# Reading an ArsR/SmtB Binder Interface, One Mutation Set at a Time

The target is an ArsR/SmtB family transcription factor from Oceanospirillales, and the binder is an 87-residue minibinder. Proteins of this family are typically DNA-binding repressors, many of which respond to metal ions.

Target sequence: MTENQLQSDTPTFGTEAARLFRCLGDSTRLSLMLLIQEQGELCVCELTEALQLSQPKISRHLAQLRQCGLVEDRRQGQWVFYRLPDSLPGWMGRVLAATAAGQARMIEPAIQRLEVMQNRPERCC

Starting binder sequence: NIRRIIRKIRSARRKIYRILTSMSDSAADIFLRVLRRLSRAARQVREARRRGRDDRYESALRQILRVLEAILEYLRRRQRLLRRILD

Structure prediction before any mutation:
């Protein structure tokens, strides 16, 4: 088989989808995605408050999401905010929207903690 | 007062998401991108408010809410039309 017969399969269809779903296959990473989608963008201190997890754990999961292309960071002065990238595939956006609609209860406590959080993000970011 | 506007924004977004999940075409992708941009704008207005005057930022949040409500009304009209055709 010559290389030309395989050019249409690089990267292989389905391999990217499986990779993205593996990246989302963690309850913390999925919760991060739903929170960032709901709020538009969030910094690490807001995510630690929302999910009640340590900053090192949140930062590690954000790094994993960024590496798989599911979040991007935006810098403003000394602050870093995480957002869904504009390049997010449309089908993944639909998957996240369907998850948010069917699993809204999953992040509701986190949203409530964010609504009462003082000094966002000026204390932590 | 600003807290009420923010709660209304969240409610409108939730209702729009529910309608969009019943859409299976690329039109939903456009609305999802618009919703993401509106969420970023609302966040940035709230962030700037902590450093500035409330009356200016309240007006910006009300404009974001009006856009969300217009999108919701459009999608609801579309749903009603489709149901009439199917009946």
């Amino acid at each position: 088989m010559t290389e030309n017969q395989l050019q249409s399969d690089t990267p292989t269809f389905g391999t990217e989808a499986a990779r993205l779903f593996r990246c989302l296959g963690d309850s913390t990473r999925l919760s991060l995605m739903l929170l960032i989608q709901e709020q538009g963008e969030l910094c690490v201190c807001e995510l630690t408050e929302a999910l009640q997890l340590s900053q090192p754990k949140i930062s590690r999961h954000l790094a994993q999401l960024r590496q798989c292309g599911l979040v991007e960071d935006r810098r403003q002065g000394q602050w870093v905010f995480y957002r869904l990238p504009d390049s997010l595939p449309g089908w993944m956006g639909r998957v996240l929207a369907a998850t948010a609609a069917g699993q809204a209860r999953m992040i509701e406590p986190a949203i409530q903690r964010l609504e009462v959080m003082q000094n966002r993000p000026e204390r932590c970011c | 007062n600003i807290r009420r506007i923010i709660r209304k924004i969240r409610s409108a977004r939730r209702k729009i998401y529910r309608i969009l999940t019943s859409m299976s075409d690329s039109a939903a992708d456009i609305f999802l991108r618009v919703l993401r941009r509106l969420s970023r704008a609302a966040r940035q207005v709230r962030e700037a408010r902590r450093r500035g005057r409330d009356d200016r930022y309240e007006s910006a949040l009300r404009q974001i809410l009006r856009v969300l409500e217009a999108i919701l009304e459009y999608l609801r009209r579309r749903q009603r039309l489709l149901r009439r055709i199917l009946d």

Every structure and every outcome below is computed; nothing here has been measured in an assay.

The site on the target is mixed. Acidic residues E38, E108 and E115 sit on helices, close to a run of small alanines (A97, A100, A101, A104) that begins just past R94. At the edges lie R83 on a strand and a charged loop containing R120, E122 and R123. The starting binder meets this surface with its first two helices. On helix 1, R10 and R13 form salt bridges with the acidic residues and Y17 packs beside Q37 and A97. On helix 2, D29 pairs with R94, while R40 and R43 reach the edge.

Each design below changes the parent sequence, meaning the best design so far.

## R14L/L20V/D25N

Does R14L/L20V/D25N strengthen the binding of the binder to the target? In the starting binder, R14 and L20 on helix 1 have no steady contact with the target. D25, on helix 2, only grazes the target's R94.

Result: Yes, it is predicted to strengthen binding, and all three mutations are carried forward. N25 now hydrogen-bonds to R94 and packs against it, while L14 packs on A104. A nonpolar leucine probably suits the alanine surface better than a charged arginine, though the three changes are not separated.

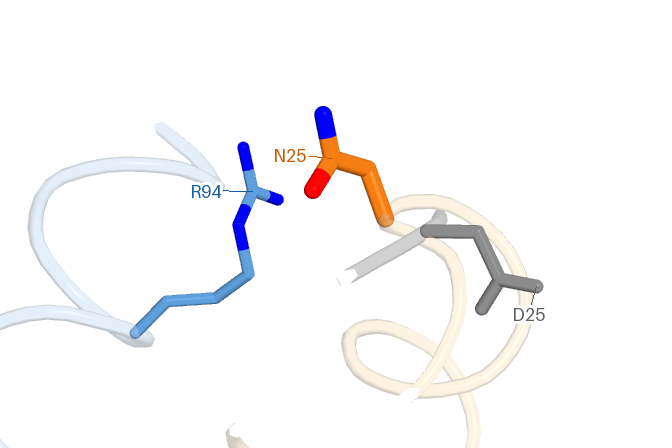
Binder mutation D25N beside the target's R94, with the old side chain in gray, the new one in orange and the target's residue in blue. Throughout, dashed lines are the polar contacts of just the one model drawn; the text goes by what most predictions agree on, which may be fewer bonds.

## D29E/R40A

In what direction, if any, would D29E/R40A move binding to the target? Both positions are on helix 2. D29 packs on R94 and forms a salt bridge with it. R40 packs on G40 and R83, hydrogen-bonds to the backbone of L84 and pairs with D86, despite the like charge of R83 nearby.

Result: Downward, by prediction, so the parent stays. E29 packs on G90 instead of pairing with R94, and A40 just brushes G40. Losing two salt bridges is a likely reason, but the design cannot say which loss matters more.

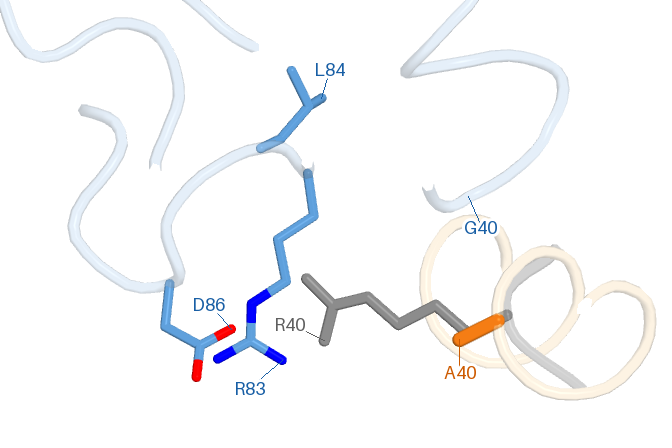
Binder mutation R40A near the target's G40, R83, L84 and D86.

## R10M/L32V

Would R10M/L32V likely compromise the hold of the binder on the target? On helix 1, R10 forms salt bridges with E38 and E108, packs on E38 and I111, and hydrogen-bonds to the backbone of A104. On helix 2, L32 packs on R94 and A97.

Result: Yes, likely compromising it badly; the predicted loss is large and the parent is kept. The model no longer places the binder with confidence, so there are no new contacts to interpret. Methionine carries no charge to pair with the two glutamates, which probably contributes, but L32V may share the blame.

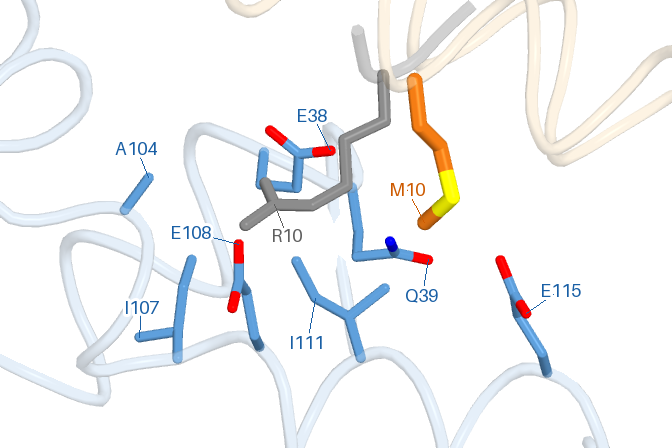
Binder mutation R10M among the target's E38, Q39, A104, I107, E108, I111 and E115.

## Q44R/E47I

Determine whether binding rises after Q44R/E47I. Both residues are on helix 2. Q44 has no steady target contact, and E47 sits near the target's E46, a pairing of like charges.

Result: Yes, it rises in the prediction, and both mutations join the parent. I47 packs on E122, while R44 lies near R74 and R83, which share its charge. Removing the negative charge near E46 may be what helps, since R44 gains no evident favorable contact.

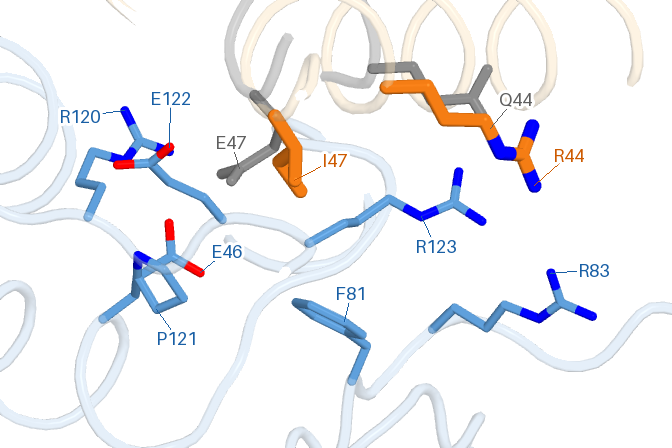
Binder mutations E47I and Q44R near the target's E46, F81, R83, R120, P121, E122 and R123.

## R43T/R51K

Before I put R43T/R51K on the order sheet, tell me: does it hurt binding to the target? R43 on helix 2 packs on E41 and F81, hydrogen-bonds to the backbone of E41 and pairs with E46, but it also sits near the like-charged R120. R51, further along the helix, has no steady contact.

Result: No, it is actually predicted to help, and both mutations are carried forward. T43 hydrogen-bonds to the backbone of Q39, and K51 packs on E122. Relief from the charge of R120 might offset the lost salt bridge, but the contacts alone do not settle it.

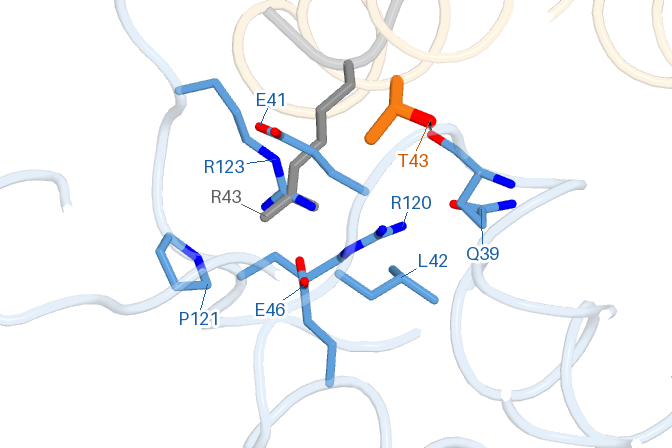
Binder mutation R43T near the target's Q39, E41, L42, E46, R120, P121 and R123.

## R33K/R50D

Describe how the R33K/R50D variant binds the target compared with the parent sequence. On helix 2, R33 hydrogen-bonds to the backbone of D86, and R50 does the same with the backbones of E115 and M117.

Result: It is predicted to bind just about as the parent does, so the parent is unchanged. Neither K33 nor D50 keeps a steady target contact. The lost hydrogen bonds therefore seem to count for little in this prediction, unless one mutation masks the effect of the other.

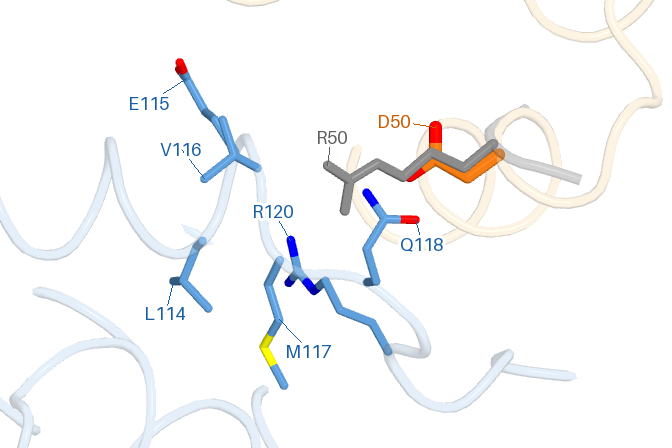
Binder mutation R50D near the target's L114, E115, V116, M117, Q118 and R120.

## T21G/R40A

Does T21G/R40A strengthen the binding of the binder to the target? T21 on helix 1 packs on A97 and A98. R40 on helix 2 now packs on G40, E41 and R83, again close to R83's like charge, but in this parent it no longer pairs with D86.

Result: No, predicted binding stays about the same, and the parent stands. G21 merely skims R94, A97 and A98, and A40 packs on G40 alone. Elsewhere, the binder's R37 pairs with D86 and R46 with E115, so new charge pairs may compensate for the trimmed side chains.

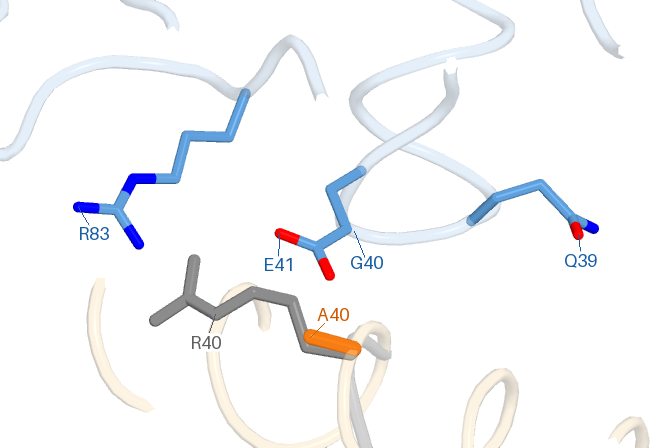
Binder mutation R40A beside the target's Q39, G40, E41 and R83.

## Y17T/T43S

In what direction, if any, would Y17T/T43S move binding to the target? Y17 on helix 1 packs on Q37, A97 and A100. T43 on helix 2 hydrogen-bonds to the backbone of Q39.

Result: Downward, and by a large predicted margin; the parent remains. T17 packs on A97 only, and S43 hydrogen-bonds to R123 rather than to Q39. Threonine is probably too small to cover what the tyrosine covered, although the smaller change at 43 came with it and cannot be ruled out.

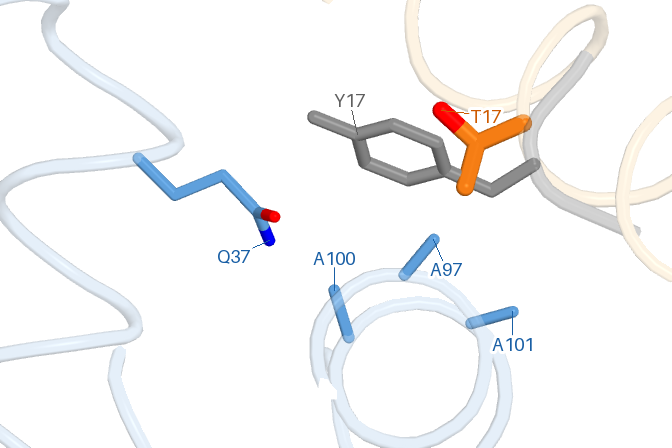
Binder mutation Y17T against the target's Q37, A97, A100 and A101.

## R13H/R44N

Would R13H/R44N likely compromise the hold of the binder on the target? R13 on helix 1 packs on E38, forms a salt bridge with it and hydrogen-bonds to its backbone. R44 on helix 2 packs on R123.

Result: Yes, likely compromising it severely, by prediction, so neither mutation is kept. H13 has no steady target contact, while N44 still packs on R123. Histidine is shorter and usually carries little charge at neutral pH, so the lost pairing with E38 is the likelier cause, though not an isolated one.

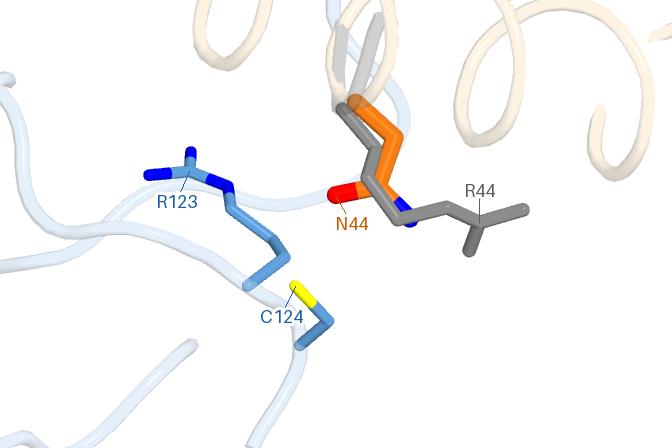
Binder mutation R44N near the target's R123 and C124.

## I6K/S39Y

Determine whether binding rises after I6K/S39Y. I6, near the start of helix 1, lightly touches E115. S39 on helix 2 makes glancing contact with Q37, E38, Q39 and G40.

Result: No, it falls far in the prediction, and the parent is retained. K6 ends up near R120, a like charge, and Y39 has only light contact with E38 and G40. Repulsion at 6 and excess bulk at 39 are both plausible reasons, and this design does not separate them.

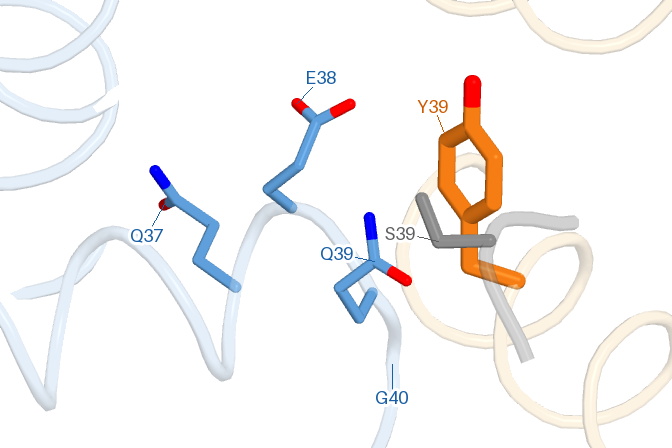
Binder mutation S39Y near the target's Q37, E38, Q39 and G40.

## L14Y/Y17R/R18L

Before I put L14Y/Y17R/R18L on the order sheet, tell me: does it hurt binding to the target? All three are on helix 1. L14 packs on A100 and A104, Y17 packs on Q37, A97 and A100, and R18 lightly touches A101.

Result: Yes, binding is predicted to suffer, and the parent stays. Y14 and L18 both pack on A101, while R17 keeps Q37 and A97 and adds a salt bridge with E38. That extra bridge does not rescue the design, perhaps because the binder's R10 loses its packing on E38 and I111.

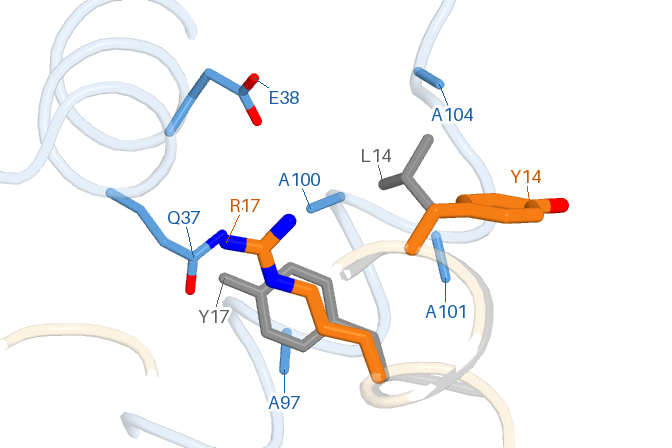
Binder mutations Y17R and L14Y near the target's Q37, E38, A97, A100, A101 and A104.

## R10Y/I47Y

Describe how the R10Y/I47Y variant binds the target compared with the parent sequence. R10 on helix 1 pairs with E38 and E108, packs on E38 and I111, and hydrogen-bonds to the backbone of A104. I47 on helix 2 packs on R120, E122 and R123.

Result: It is predicted to bind more weakly than the parent, which is kept. Y10 only packs on E38. Y47 packs on and hydrogen-bonds to R120, and its backbone bonds to that of R123. Those gains seem not to repay the two salt bridges that an uncharged tyrosine cannot make.

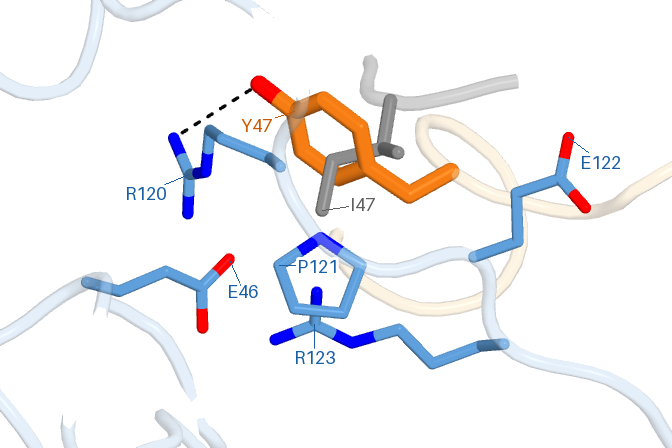
Binder mutation I47Y near the target's E46, R120, P121, E122 and R123.

## L35V/R50K/K51R

Does L35V/R50K/K51R strengthen the binding of the binder to the target? All three sit on helix 2. L35 has no steady target contact, R50 hydrogen-bonds to the backbones of E115 and M117, and K51 packs on E122.

Result: No, binding is predicted to get weaker, so the parent holds. K50 keeps only the bond to E115. R51 looks better on paper, with a salt bridge to E122 and a hydrogen bond to the backbone of R120. The local contacts do not explain the decline.

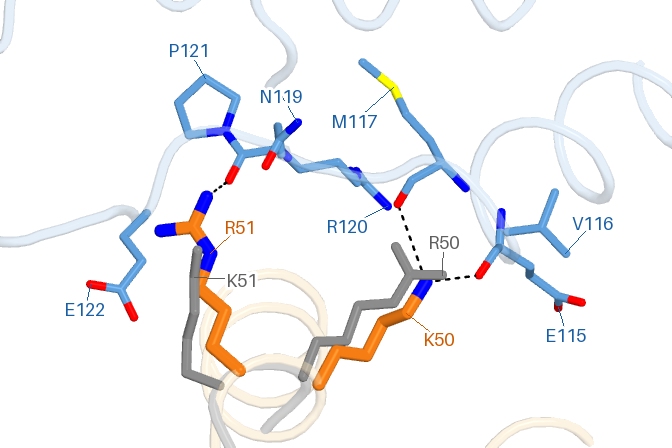
Binder mutations R50K and K51R near the target's E115, V116, M117, N119, R120, P121 and E122.

## I19L/T21P

In what direction, if any, would I19L/T21P move binding to the target? On helix 1, I19 has no steady target contact, and T21 packs on A97 and A98.

Result: Upward, by prediction, and both mutations enter the parent. Neither L19 nor P21 has a steady target contact, though the neighboring V20 now packs on R94. The contacts do not account for the gain; it may arise within the binder.

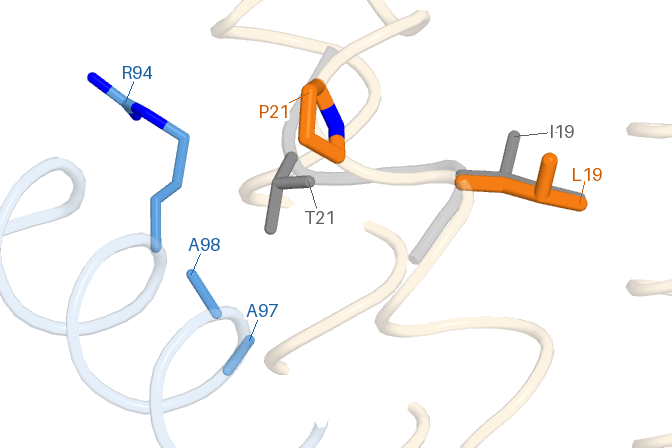
Binder mutations T21P and I19L near the target's R94, A97 and A98.

## R10E/R40D

Would R10E/R40D likely compromise the hold of the binder on the target? R10 on helix 1 still pairs with E38 and E108, packs on E38 and I111, and bonds to the backbone of A104. R40 on helix 2 packs on G40, E41 and R83, beside R83's like charge.

Result: Yes, likely compromising it, according to the prediction, and the parent is unchanged. E10 now faces E38 and D40 faces E41, both like charges. Repulsion is the likely reason, even though the binder's R44 gains a salt bridge with E41 and R46 gains one with E115.

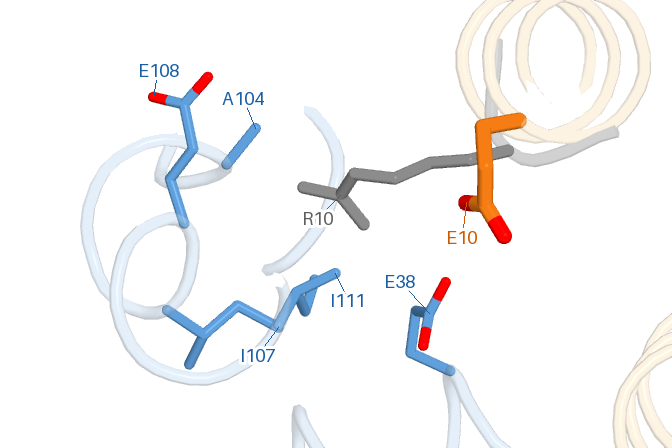
Binder mutation R10E among the target's E38, A104, I107, E108 and I111.

## R13K/R49Y/R50E/E73R

Determine whether binding rises after R13K/R49Y/R50E/E73R. R13 on helix 1 forms a salt bridge with E38 and hydrogen-bonds to its backbone. R49 and R50 on helix 2, and E73 on helix 3, have no steady target contact in this parent.

Result: Yes, it is predicted to rise, and all four mutations are carried forward. K13 keeps both interactions with E38, as expected when one positive side chain replaces another. The other three new residues stay clear of the target, so the contacts do not reveal the source of the gain.

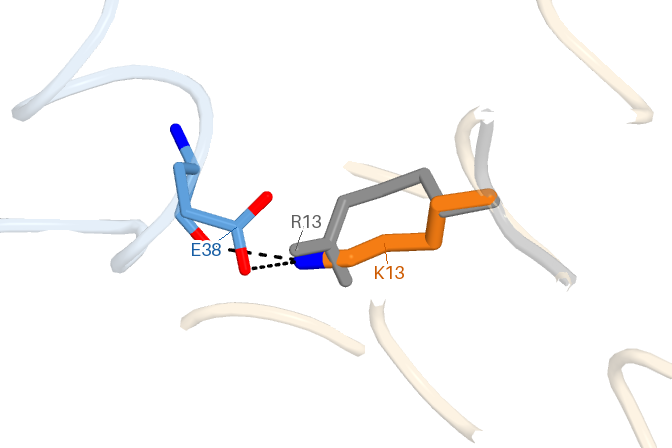
Binder mutation R13K beside the target's E38.

## R18A/L61M

Before I put R18A/L61M on the order sheet, tell me: does it hurt binding to the target? R18 on helix 1 barely reaches A101, and L61 on helix 3 has no steady target contact.

Result: No, it is predicted to be essentially neutral, and the parent stays. A18 makes the same faint contact with A101, and M61 makes none. With so little touching the target before or after, a small effect is unsurprising.

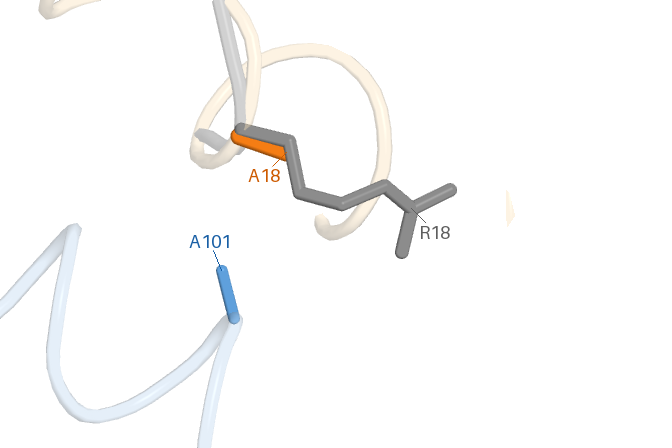
Binder mutation R18A beside the target's A101.

## S39F/I47W/K51D

Describe how the S39F/I47W/K51D variant binds the target compared with the parent sequence. All three are on helix 2. S39 brushes Q37, E38, Q39 and G40; I47 packs on R120, E122 and R123; K51 packs on E122 and hydrogen-bonds to the backbone of R120.

Result: It is predicted to bind far more weakly than the parent, which is kept. F39 still only brushes the same four residues, W47 packs on R120 alone, and D51 has no steady contact. The bulkier tryptophan may fit poorly here, and aspartate loses lysine's positive charge near E122, but the shares are unknown.

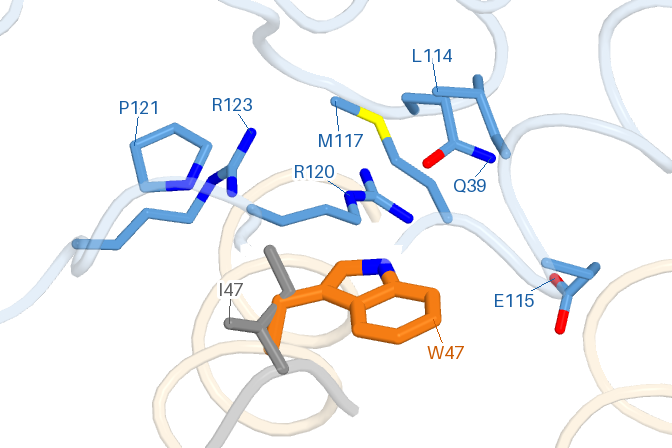
Binder mutation I47W near the target's Q39, L114, E115, M117, R120, P121 and R123.

## The best design

The overall best is the parent that emerged from R13K/R49Y/R50E/E73R. It is predicted to bind far better than the starting design, with a confidently modelled interface.

Final binder sequence: NIRRIIRKIRSAKLKIYRLVPSMSNSAADIFLRVLRRLSRAATRVRIAYEKGRDDRYESALRQILRVLEAILRYLRRRQRLLRRILD

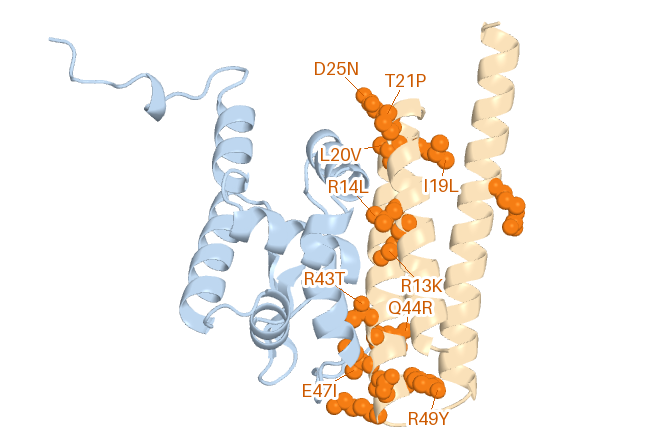
The whole final complex, with the target in pale blue, the binder in pale orange and the side chains that differ from the start as orange spheres.

## What this target wants from a binder

The predictions favor positive charge on helix 1 facing the target's acidic patch. R10 spans E38 and E108, and designs replacing it with methionine, tyrosine or glutamate all fared worse, though always with a second mutation. At 13, lysine keeps the pairing with E38 and appears in a gain; histidine loses it and appears in a large drop.

Beside that patch, the alanine surface favors fitted, mostly nonpolar side chains. L14 and Y17 suit it in the best design. Threonine or arginine at 17, and tyrosine at 14, appear only in weaker designs. L32 also packs here, and its one replacement, valine, came with the loss of R10.

R94 favors partners that can pair or hydrogen-bond. N25 and D29 do this in the best design, while the longer E29 lost its salt bridge in a weaker one.

At the loop edge, the predictions favor I47 over glutamate, tyrosine or tryptophan, and a modest T43 bonded to the backbone of Q39. K51 fits near E122; aspartate there came with a large drop. S39 is best left small, since both aromatic replacements appeared in much weaker designs. R40 is less clear: alanine was neutral in one pairing and worse in another.

What to avoid, then, is negative charge facing E38 or E41, extra positive charge near R120, and bulk at 39 or 47. Contact counts alone are a poor guide: the changes at 19 and 21 came with a gain that no new contact of their own explains, and R51 added a salt bridge in a design that weakened. Since most mutations were tested together, these are preferences to build on, not settled rules.